# Tuning a minibinder against the Mmm1 SMP-LTD domain

The binder covered a largely hydrophobic surface formed by an N-terminal helix and neighbouring strands and loops. That surface belongs to the SMP-LTD domain of maintenance of mitochondrial morphology protein 1 (Mmm1) from Zygosaccharomyces rouxii. All structures and binding outcomes here were computed, not measured.

Target sequence: PAESLDWFNVLIGQTIQQLREEAWKKDNIVYSLNAFIERKAQELPSYLDSIKITELDIGHDFPIFSNCRIQYSPNSNGRKLEAKIDIDLNDRLAVGIETRLLLNYPKPLTASLPINVTVSIIRFQACLTVSLTKAEEFVPTSPESVDEDDNDGYFLMFSFAPEYRMEFETQSLIGARSKLENIPKIGSLVEYQIKKWFVERCVEPRFQFIKLP

Starting binder: SEEEQYKKYSKLAKEILLVFAKWYKRFLRKRRKKDPANKKQIDKQLELLDRIQDKLNDDDLSKEGLENVKKAMSKVAMAIFGGGGDVDASDLN

The predicted pose of the binder on its target:
């Protein structure tokens, strides 16, 4: 509740968008997601050999930020500010995937079929909690180092509320000529793994932080 | 009351704006080192952020003054991250 926060929505949106674009350029998300999927390999159905994320194609639209509320963090004794922001991103983020369908009849590993699948996130809606703190608040300093000349960086800490919505669409290069009923199942499995990765890293009570340059 | 709510809002808004101003200045100083061709533009952005900080630290800042600071800060953010480049300080006058 309060005055309009359109100015804050602009500041936060531009800053987060820029930081997100820089992180995407480093392929960190592809590496992290593949590492997560590899750790879950025993949960794969018997008709799949492996799942590998091969590419990530980001969209270019700006998320819509709304309903920003600024408050003091409950755990900071009135010292640390946080903002809760609703996000609505209606853009297409495409994830390219390679996998192999296994034929395990009459014997295990009788044949395999490599396939390529694209799983796209086509809508993301969430409530983001974000805070900005000085790096120096985590490192002891000598008393005489309190000054105005702050060369220390800042951390952006963020987390999403559990009530997020993430919508997916799956396409396969093989599916137009194939009666393989496993293709929709592969899309659903990838969707599940992406959501699980997201929950384990970014959804409350988990949080992420980024040191700002 | 509405007045009490505005006082809480304006306190929080000033604190947030000061934090972003400090962060943007640090970001701009690093960019200035890497991009000497745009030094003059970056120095203008830094000067505007200094003026924003001065206004926010002024205990007599009016409600209209805070609105103007909010506008100026939004324009600076767009220039820094949106590729706009030049800013003017007319909102702060």
């Amino acid at each position: 509740p309060a005055e309009s926060l359109d100015w804050f929505n602009v500041l936060i949106g531009q800053t987060i968008q820029q930081l997100r674009e820089e992180a995407w350029k480093k392929d960190n998300i592809v590496y992290s997601l593949n590492a997560f999927i590899e750790r879950k390999a025993q949960e794969l159905p018997s008709y799949l050999d492996s799942i590998k994320i091969t590419e990530l194609d980001i969209g270019h639209d700006f998320p819509i930020f709304s309903n920003c509320r600024i408050q003091y963090s409950p755990n900071s004794n009135g010292r640390k500010l946080e903002a809760k922001i609703d996000i609505d991103l209606n853009d297409r983020l495409a994830v390219g995937i390679e996998t192999r369908l296994l034929l395990n009849y009459p014997k295990p590993l009788t044949a395999s079929l490599p396939i390529n699948v694209t799983v796209s996130i086509i809508r993301f809606q969430a409530c983001l909690t974000v805070s900005l703190t000085k790096a120096e608040e985590f490192v002891p300093t000598s008393p005489e180092s309190v000054d105005e000349d702050d060369n220390d960086g800042y951390f952006l800490m963020f987390s999403f509320a559990p009530e997020y919505r993430m919508e997916f669409e799956t396409q396969s290069l093989i599916g137009a000529r194939s009666k393989l009923e496993n293709i929709p199942k592969i899309g659903s499995l990838v969707e599940y793994q992406i959501k699980k990765w997201f929950v384990e890293r970014c959804v409350e009570p988990r949080f992420q932080f980024i040191k700002l340059p | 009351s509405e007045e009490e709510q505005y006082k809480k809002y304006s306190k929080l808004a000033k604190e947030i704006l000061l934090v972003f101003a400090k962060w943007y200045k640090r970001f701009l100083r690093k960019r200035r080192k890497k991009d000497p061709a745009n030094k003059k533009q970056i120095d203008k952005q830094l000067e505007l952020l200094d003026r924003i900080q001065d206004k926010l630290n002024d205990d007599d800042l009016s409600k209209e003054g805070l609105e103007n600071v909010k506008k100026a800060m939004s324009k600076v953010a767009m220039a820094i991250f949106g590729g706009g480049g030049d800013v003017d300080a007319s909102d702060l006058n």

The 93-residue binder made contact through helices 1 and 3. Each trial changed the parent sequence, meaning the best binder so far.

## 1. W23L

Binder W23, in helix 1, touched target T15, Y154, L212 and P213. With W23L applied, predicted binding stayed about the same, and the parent sequence stood. Leucine reached only target L212, suggesting that the large ring was dispensable.

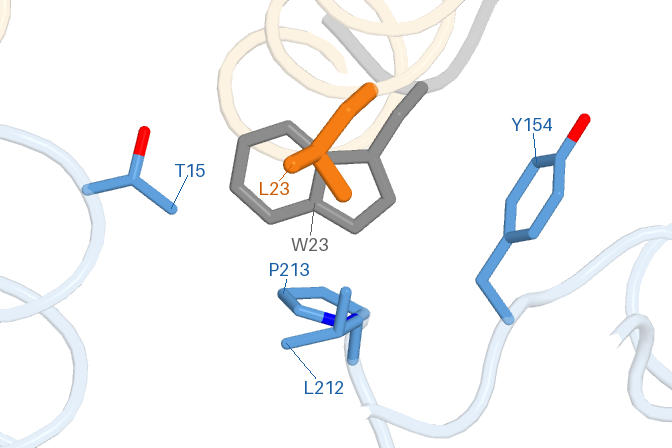
W23L (old side chain gray, new orange) beside target T15, Y154, L212 and P213 (blue). Dashes in these pictures mark polar contacts in a single prediction; some don't hold up in repeat predictions, and the text doesn't count them.

## 2. L17T

Binder L17, in helix 1, rested against target W7. The L17T variant was predicted to lose affinity and was dropped. No reliable binding arrangement emerged, but a shorter, polar threonine probably covered the tryptophan poorly.

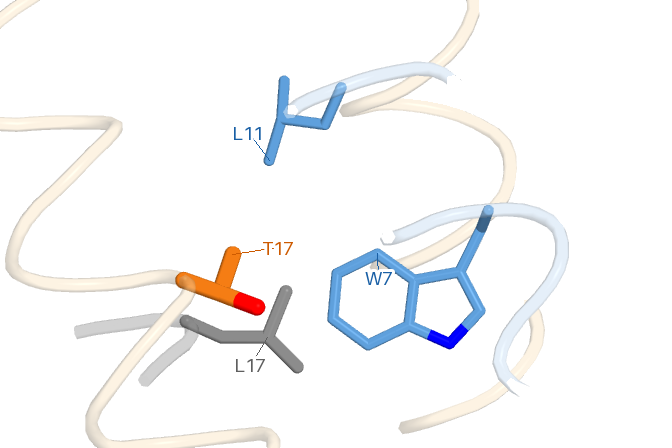
L17T beside target W7 and L11.

## 3. L12F and R26K

In helix 1, L12 touched target I70, Y72 and L81, while binder R26 met target D152 and hydrogen-bonded to the P213 backbone. The variant's predicted binding outperformed the parent sequence, and both changes were kept.

F12 contacted target I70, L81 and A83, whereas K26 only grazed target P213. The ring may have filled the hydrophobic strand surface better, though neither change was tested alone.

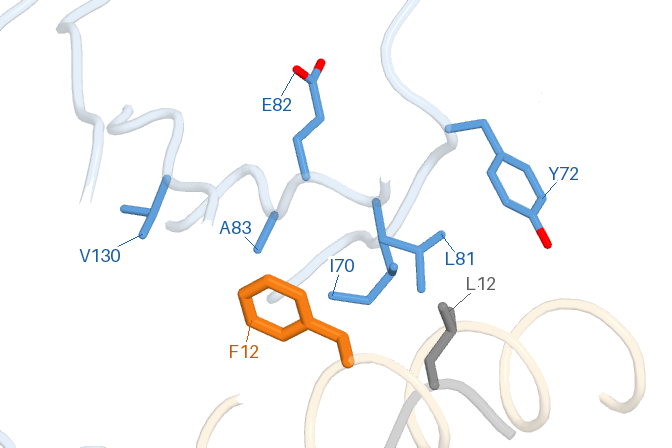
L12F beside target I70, Y72, L81 and A83.

## 4. K8A and K26R

Binder K8, in helix 1, lay against target I70, Y72 and L81, and binder K26 brushed target P213. The changes were predicted to leave binding about unchanged and were set aside.

A8 retained only target I70, while R26 formed salt bridges with target D150 and D152. A loss and a gain may have cancelled.

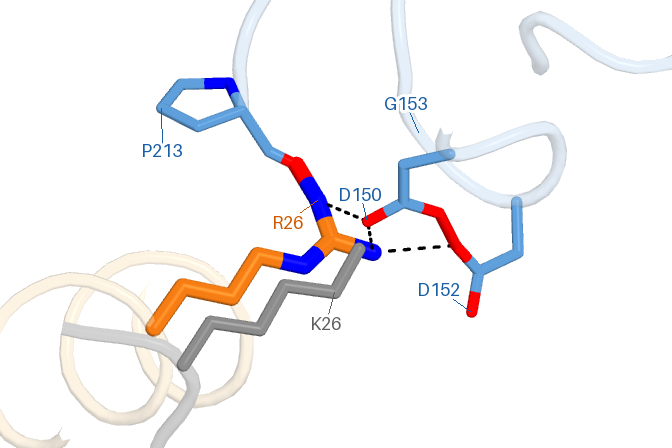
K26R beside target D150, D152 and P213.

## 5. V19R and W23F

In helix 1, V19 touched target Y154 and L212, and binder W23 touched target T15 and P213. With both changes applied, modelled binding weakened slightly, so neither was kept.

F23 preserved the tryptophan's partners. R19 met target L132 and Y154 but sat near target K134, so charge repulsion was a plausible cost.

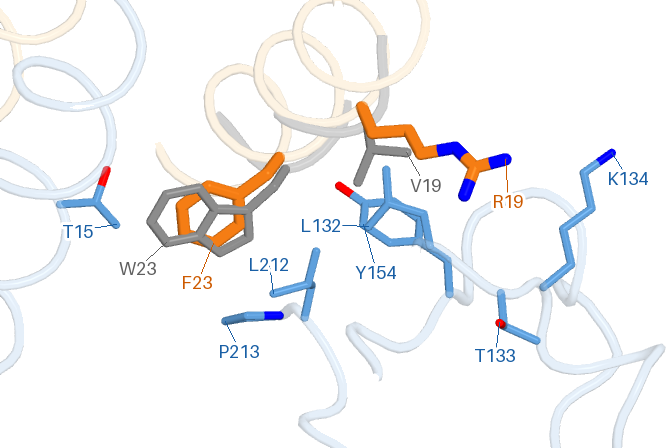
V19R and W23F beside target T15, L132, K134, Y154 and P213.

## 6. K8L and S74V

Binder K8 contacted target I70, Y72 and L81, while S74, in binder helix 3, touched target V10. The variant was predicted to gain affinity and became the parent sequence.

L8 held target I70 and Y72, and V74 reached target W7 as well as V10. Both put nonpolar side chains against nonpolar partners, which probably helped, although their contributions were not separated.

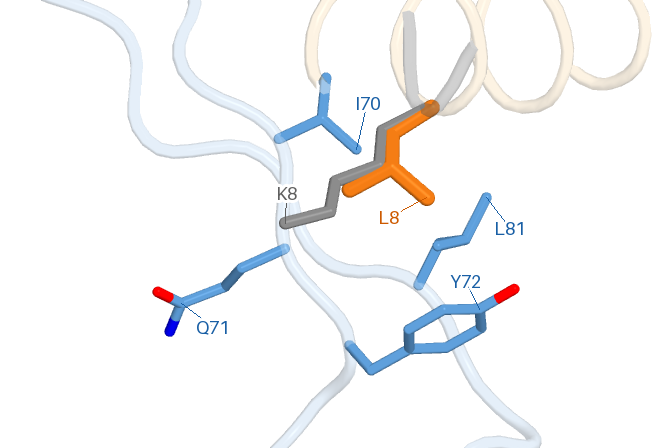
K8L beside target I70, Y72 and L81.

## 7. L17Y

Binder L17 still leaned on target W7. In predicted binding, L17Y fell far below the parent sequence and was rejected. The binder could not be placed reliably. Since threonine had also fared poorly, the site likely favored leucine's size and nonpolar character together.

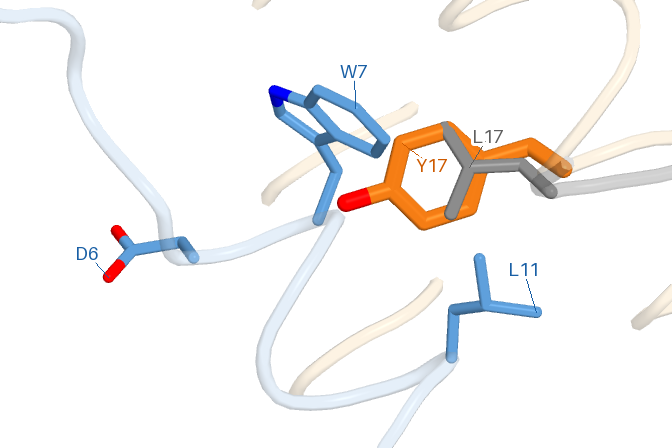
L17Y beside target D6, W7 and L11.

## 8. F12L and F20V

Binder F12 touched target I70 and A83, and F20, further along helix 1, touched target L11 and I12. The changes were predicted to weaken binding greatly and were discarded.

There was no dependable model of the new contacts. Shrinking both rings probably left the hydrophobic interface underfilled, but neither change could be blamed alone.

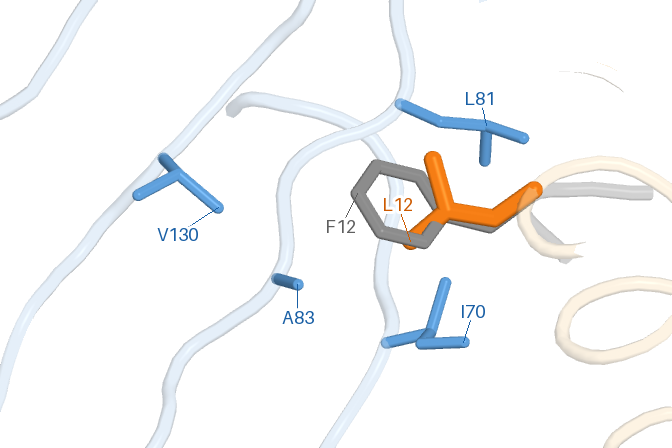
F12L beside target I70, L81, A83 and V130.

## 9. I16V and W23L

Binder I16, in helix 1, contacted target W7, F8 and L132, and binder W23 met target T15 and P213. With both changes applied, predicted binding strengthened, and they were carried forward.

V16 kept target W7 and F8, and L23 kept target P213. Binder Y24 gained a hydrogen bond to target T15, and binder F27 moved from target Q18 to L19. Smaller side chains may have let the helix settle differently, although W23L alone had made little difference earlier.

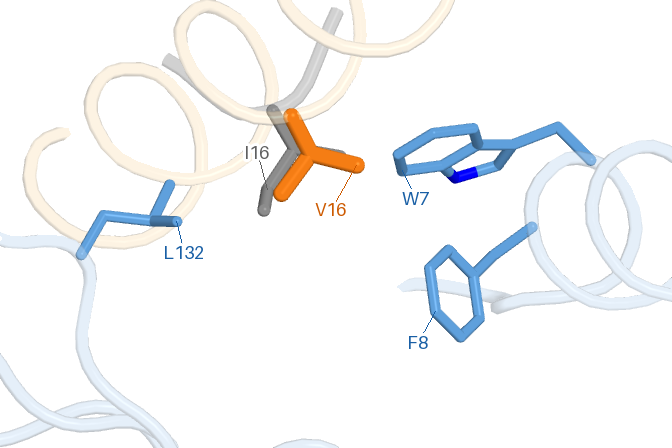
I16V beside target W7, F8 and L132.

## 10. A13S and Y24F

In helix 1, A13 touched target W7, while binder Y24 hydrogen-bonded to target T15 and the L11 backbone. The variant was predicted to keep roughly the affinity of the parent sequence and was not adopted.

S13 still touched target W7, and F24 traded the hydrogen bonds for nonpolar contact with target L11. The changes could have been individually neutral or offsetting.

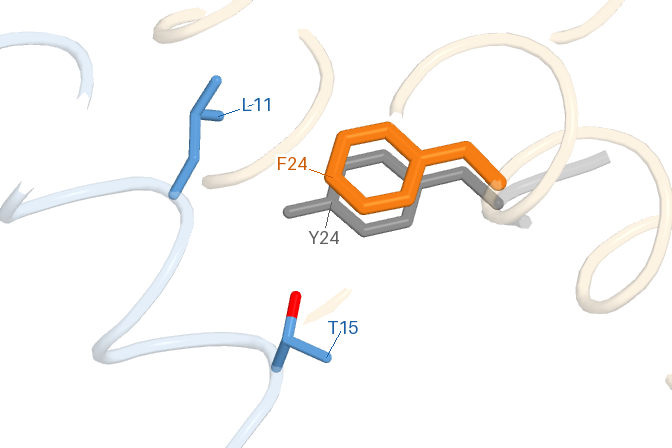
Y24F beside target L11 and T15.

## 11. Y9R and F20D

Binder Y9, in helix 1, touched target E3 and hydrogen-bonded to target W7. Binder F20 sat against target F8, L11 and I12. The variant's predicted binding underperformed the parent sequence, which was retained.

The binder shifted, with R9 forming a salt bridge to target E3 and D20 lying against target V10 and L11. Placing a carboxylate on that hydrophobic surface probably cost more than the salt bridge returned.

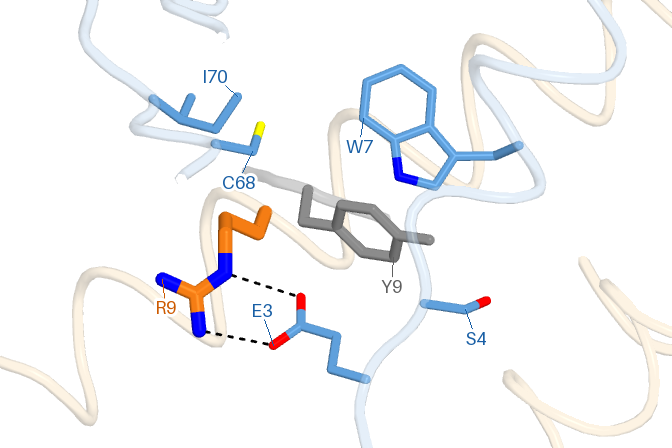
Y9R beside target E3, W7, C68 and I70.

## 12. Y9F and A13S

Binder Y9 contacted target E3 and hydrogen-bonded to target W7, which binder A13 also touched. The changes were predicted to weaken binding and were dropped.

F9 met target E3, C68 and I70 without that hydrogen bond, and S13 stayed against target W7. Either the missing bond or serine's added polarity could have been responsible.

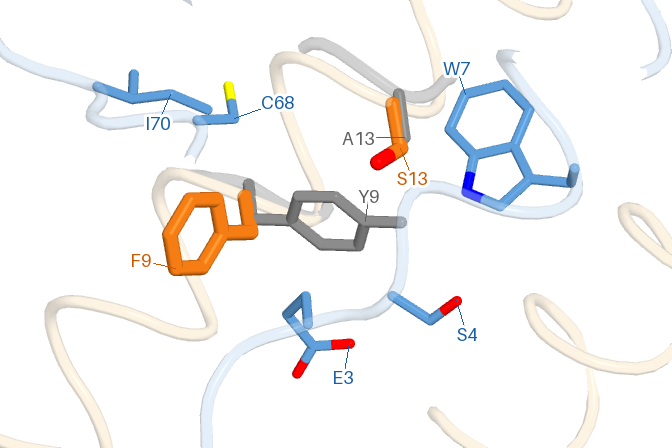
Y9F and A13S beside target E3, W7, C68 and I70.

## 13. Y6N

Binder Y6, early in helix 1, lay against target E3. With Y6N applied, modelled binding weakened, so tyrosine stayed. Asparagine only skimmed target P1 and E3, and binder Y9 lost its hydrogen bond to target W7. The ring may have steadied this end of the interface.

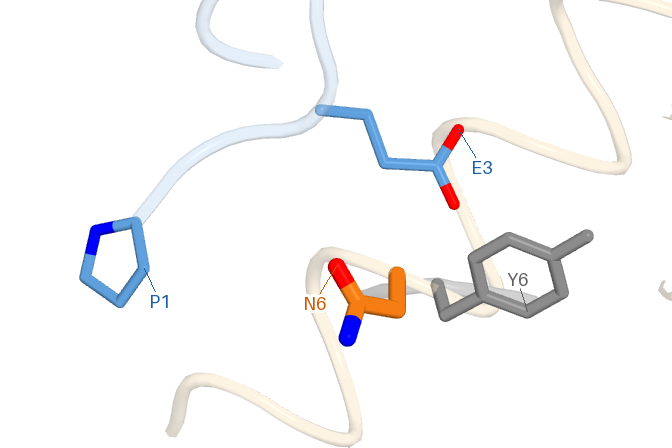
Y6N beside target P1 and E3.

## 14. Y24F

Binder Y24 hydrogen-bonded to target T15 and the L11 backbone. The Y24F variant was predicted to gain affinity and was kept.

F24 rested on target L11, so the hydroxyl's bonds may not have repaid the cost of removing it from water. Trial 10 differed only by A13S, which suggested that serine had cancelled this gain.

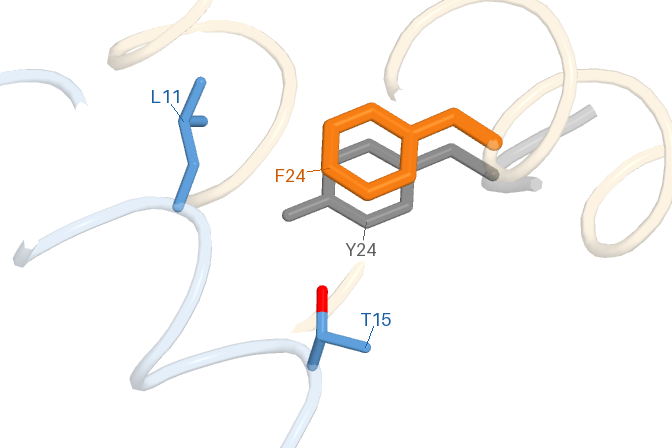
Y24F beside target L11 and T15.

## 15. Y9F and L23F

Binder Y9 touched target E3 and hydrogen-bonded to target W7, while binder L23 touched target P213. The variant's predicted binding paralleled that of the parent sequence, which stayed in place.

F9 contacted target E3, L5, C68 and I70, and F23 moved to target Q18, L19 and E22. The new packing may have balanced the lost interactions.

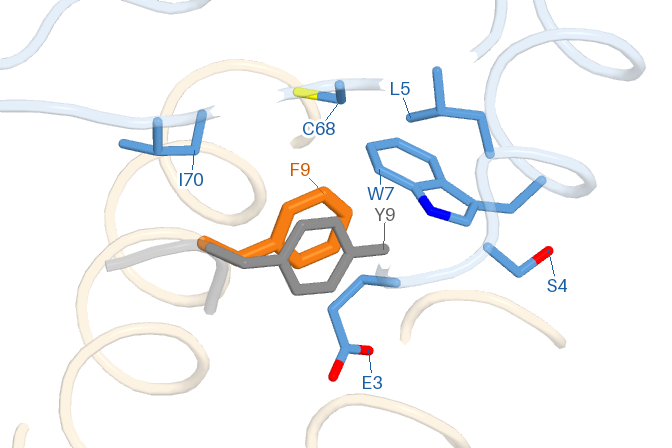
Y9F beside target E3, L5, W7, C68 and I70.

## The best design and what the target favored

Trial 14 gave the best design, carrying K8L, L12F, I16V, W23L, Y24F, R26K and S74V. Its predicted binding was far better than the starting binder's, with moderate confidence in the modelled interface.

Final binder: SEEEQYKLYSKFAKEVLLVFAKLFKKFLRKRRKKDPANKKQIDKQLELLDRIQDKLNDDDLSKEGLENVKKAMVKVAMAIFGGGGDVDASDLN

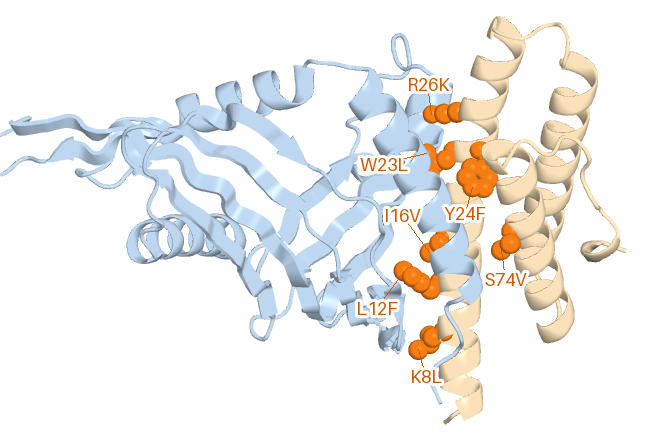
The final complex, with the target pale blue, the binder pale orange and changed side chains as orange spheres.

The predictions favored a hydrophobic face on binder helix 1. L8 and F12 covered the strand surface around target I70. Binder A13, V16 and L17 surrounded target W7, joined by V74 from helix 3, while binder F20 and F24 covered target L11. Single changes gave the clearest support for tyrosine at binder position 6, leucine at 17 and phenylalanine at 24; the other preferences rested on paired changes. Position 23 appeared tolerant of different hydrophobic sizes.

The predictions argued against threonine or tyrosine at 17, serine at 13, asparagine at 6, and shrinking 12 and 20 together. Less directly, they discouraged a negative charge at 20 and a positive charge at 19, near target K134.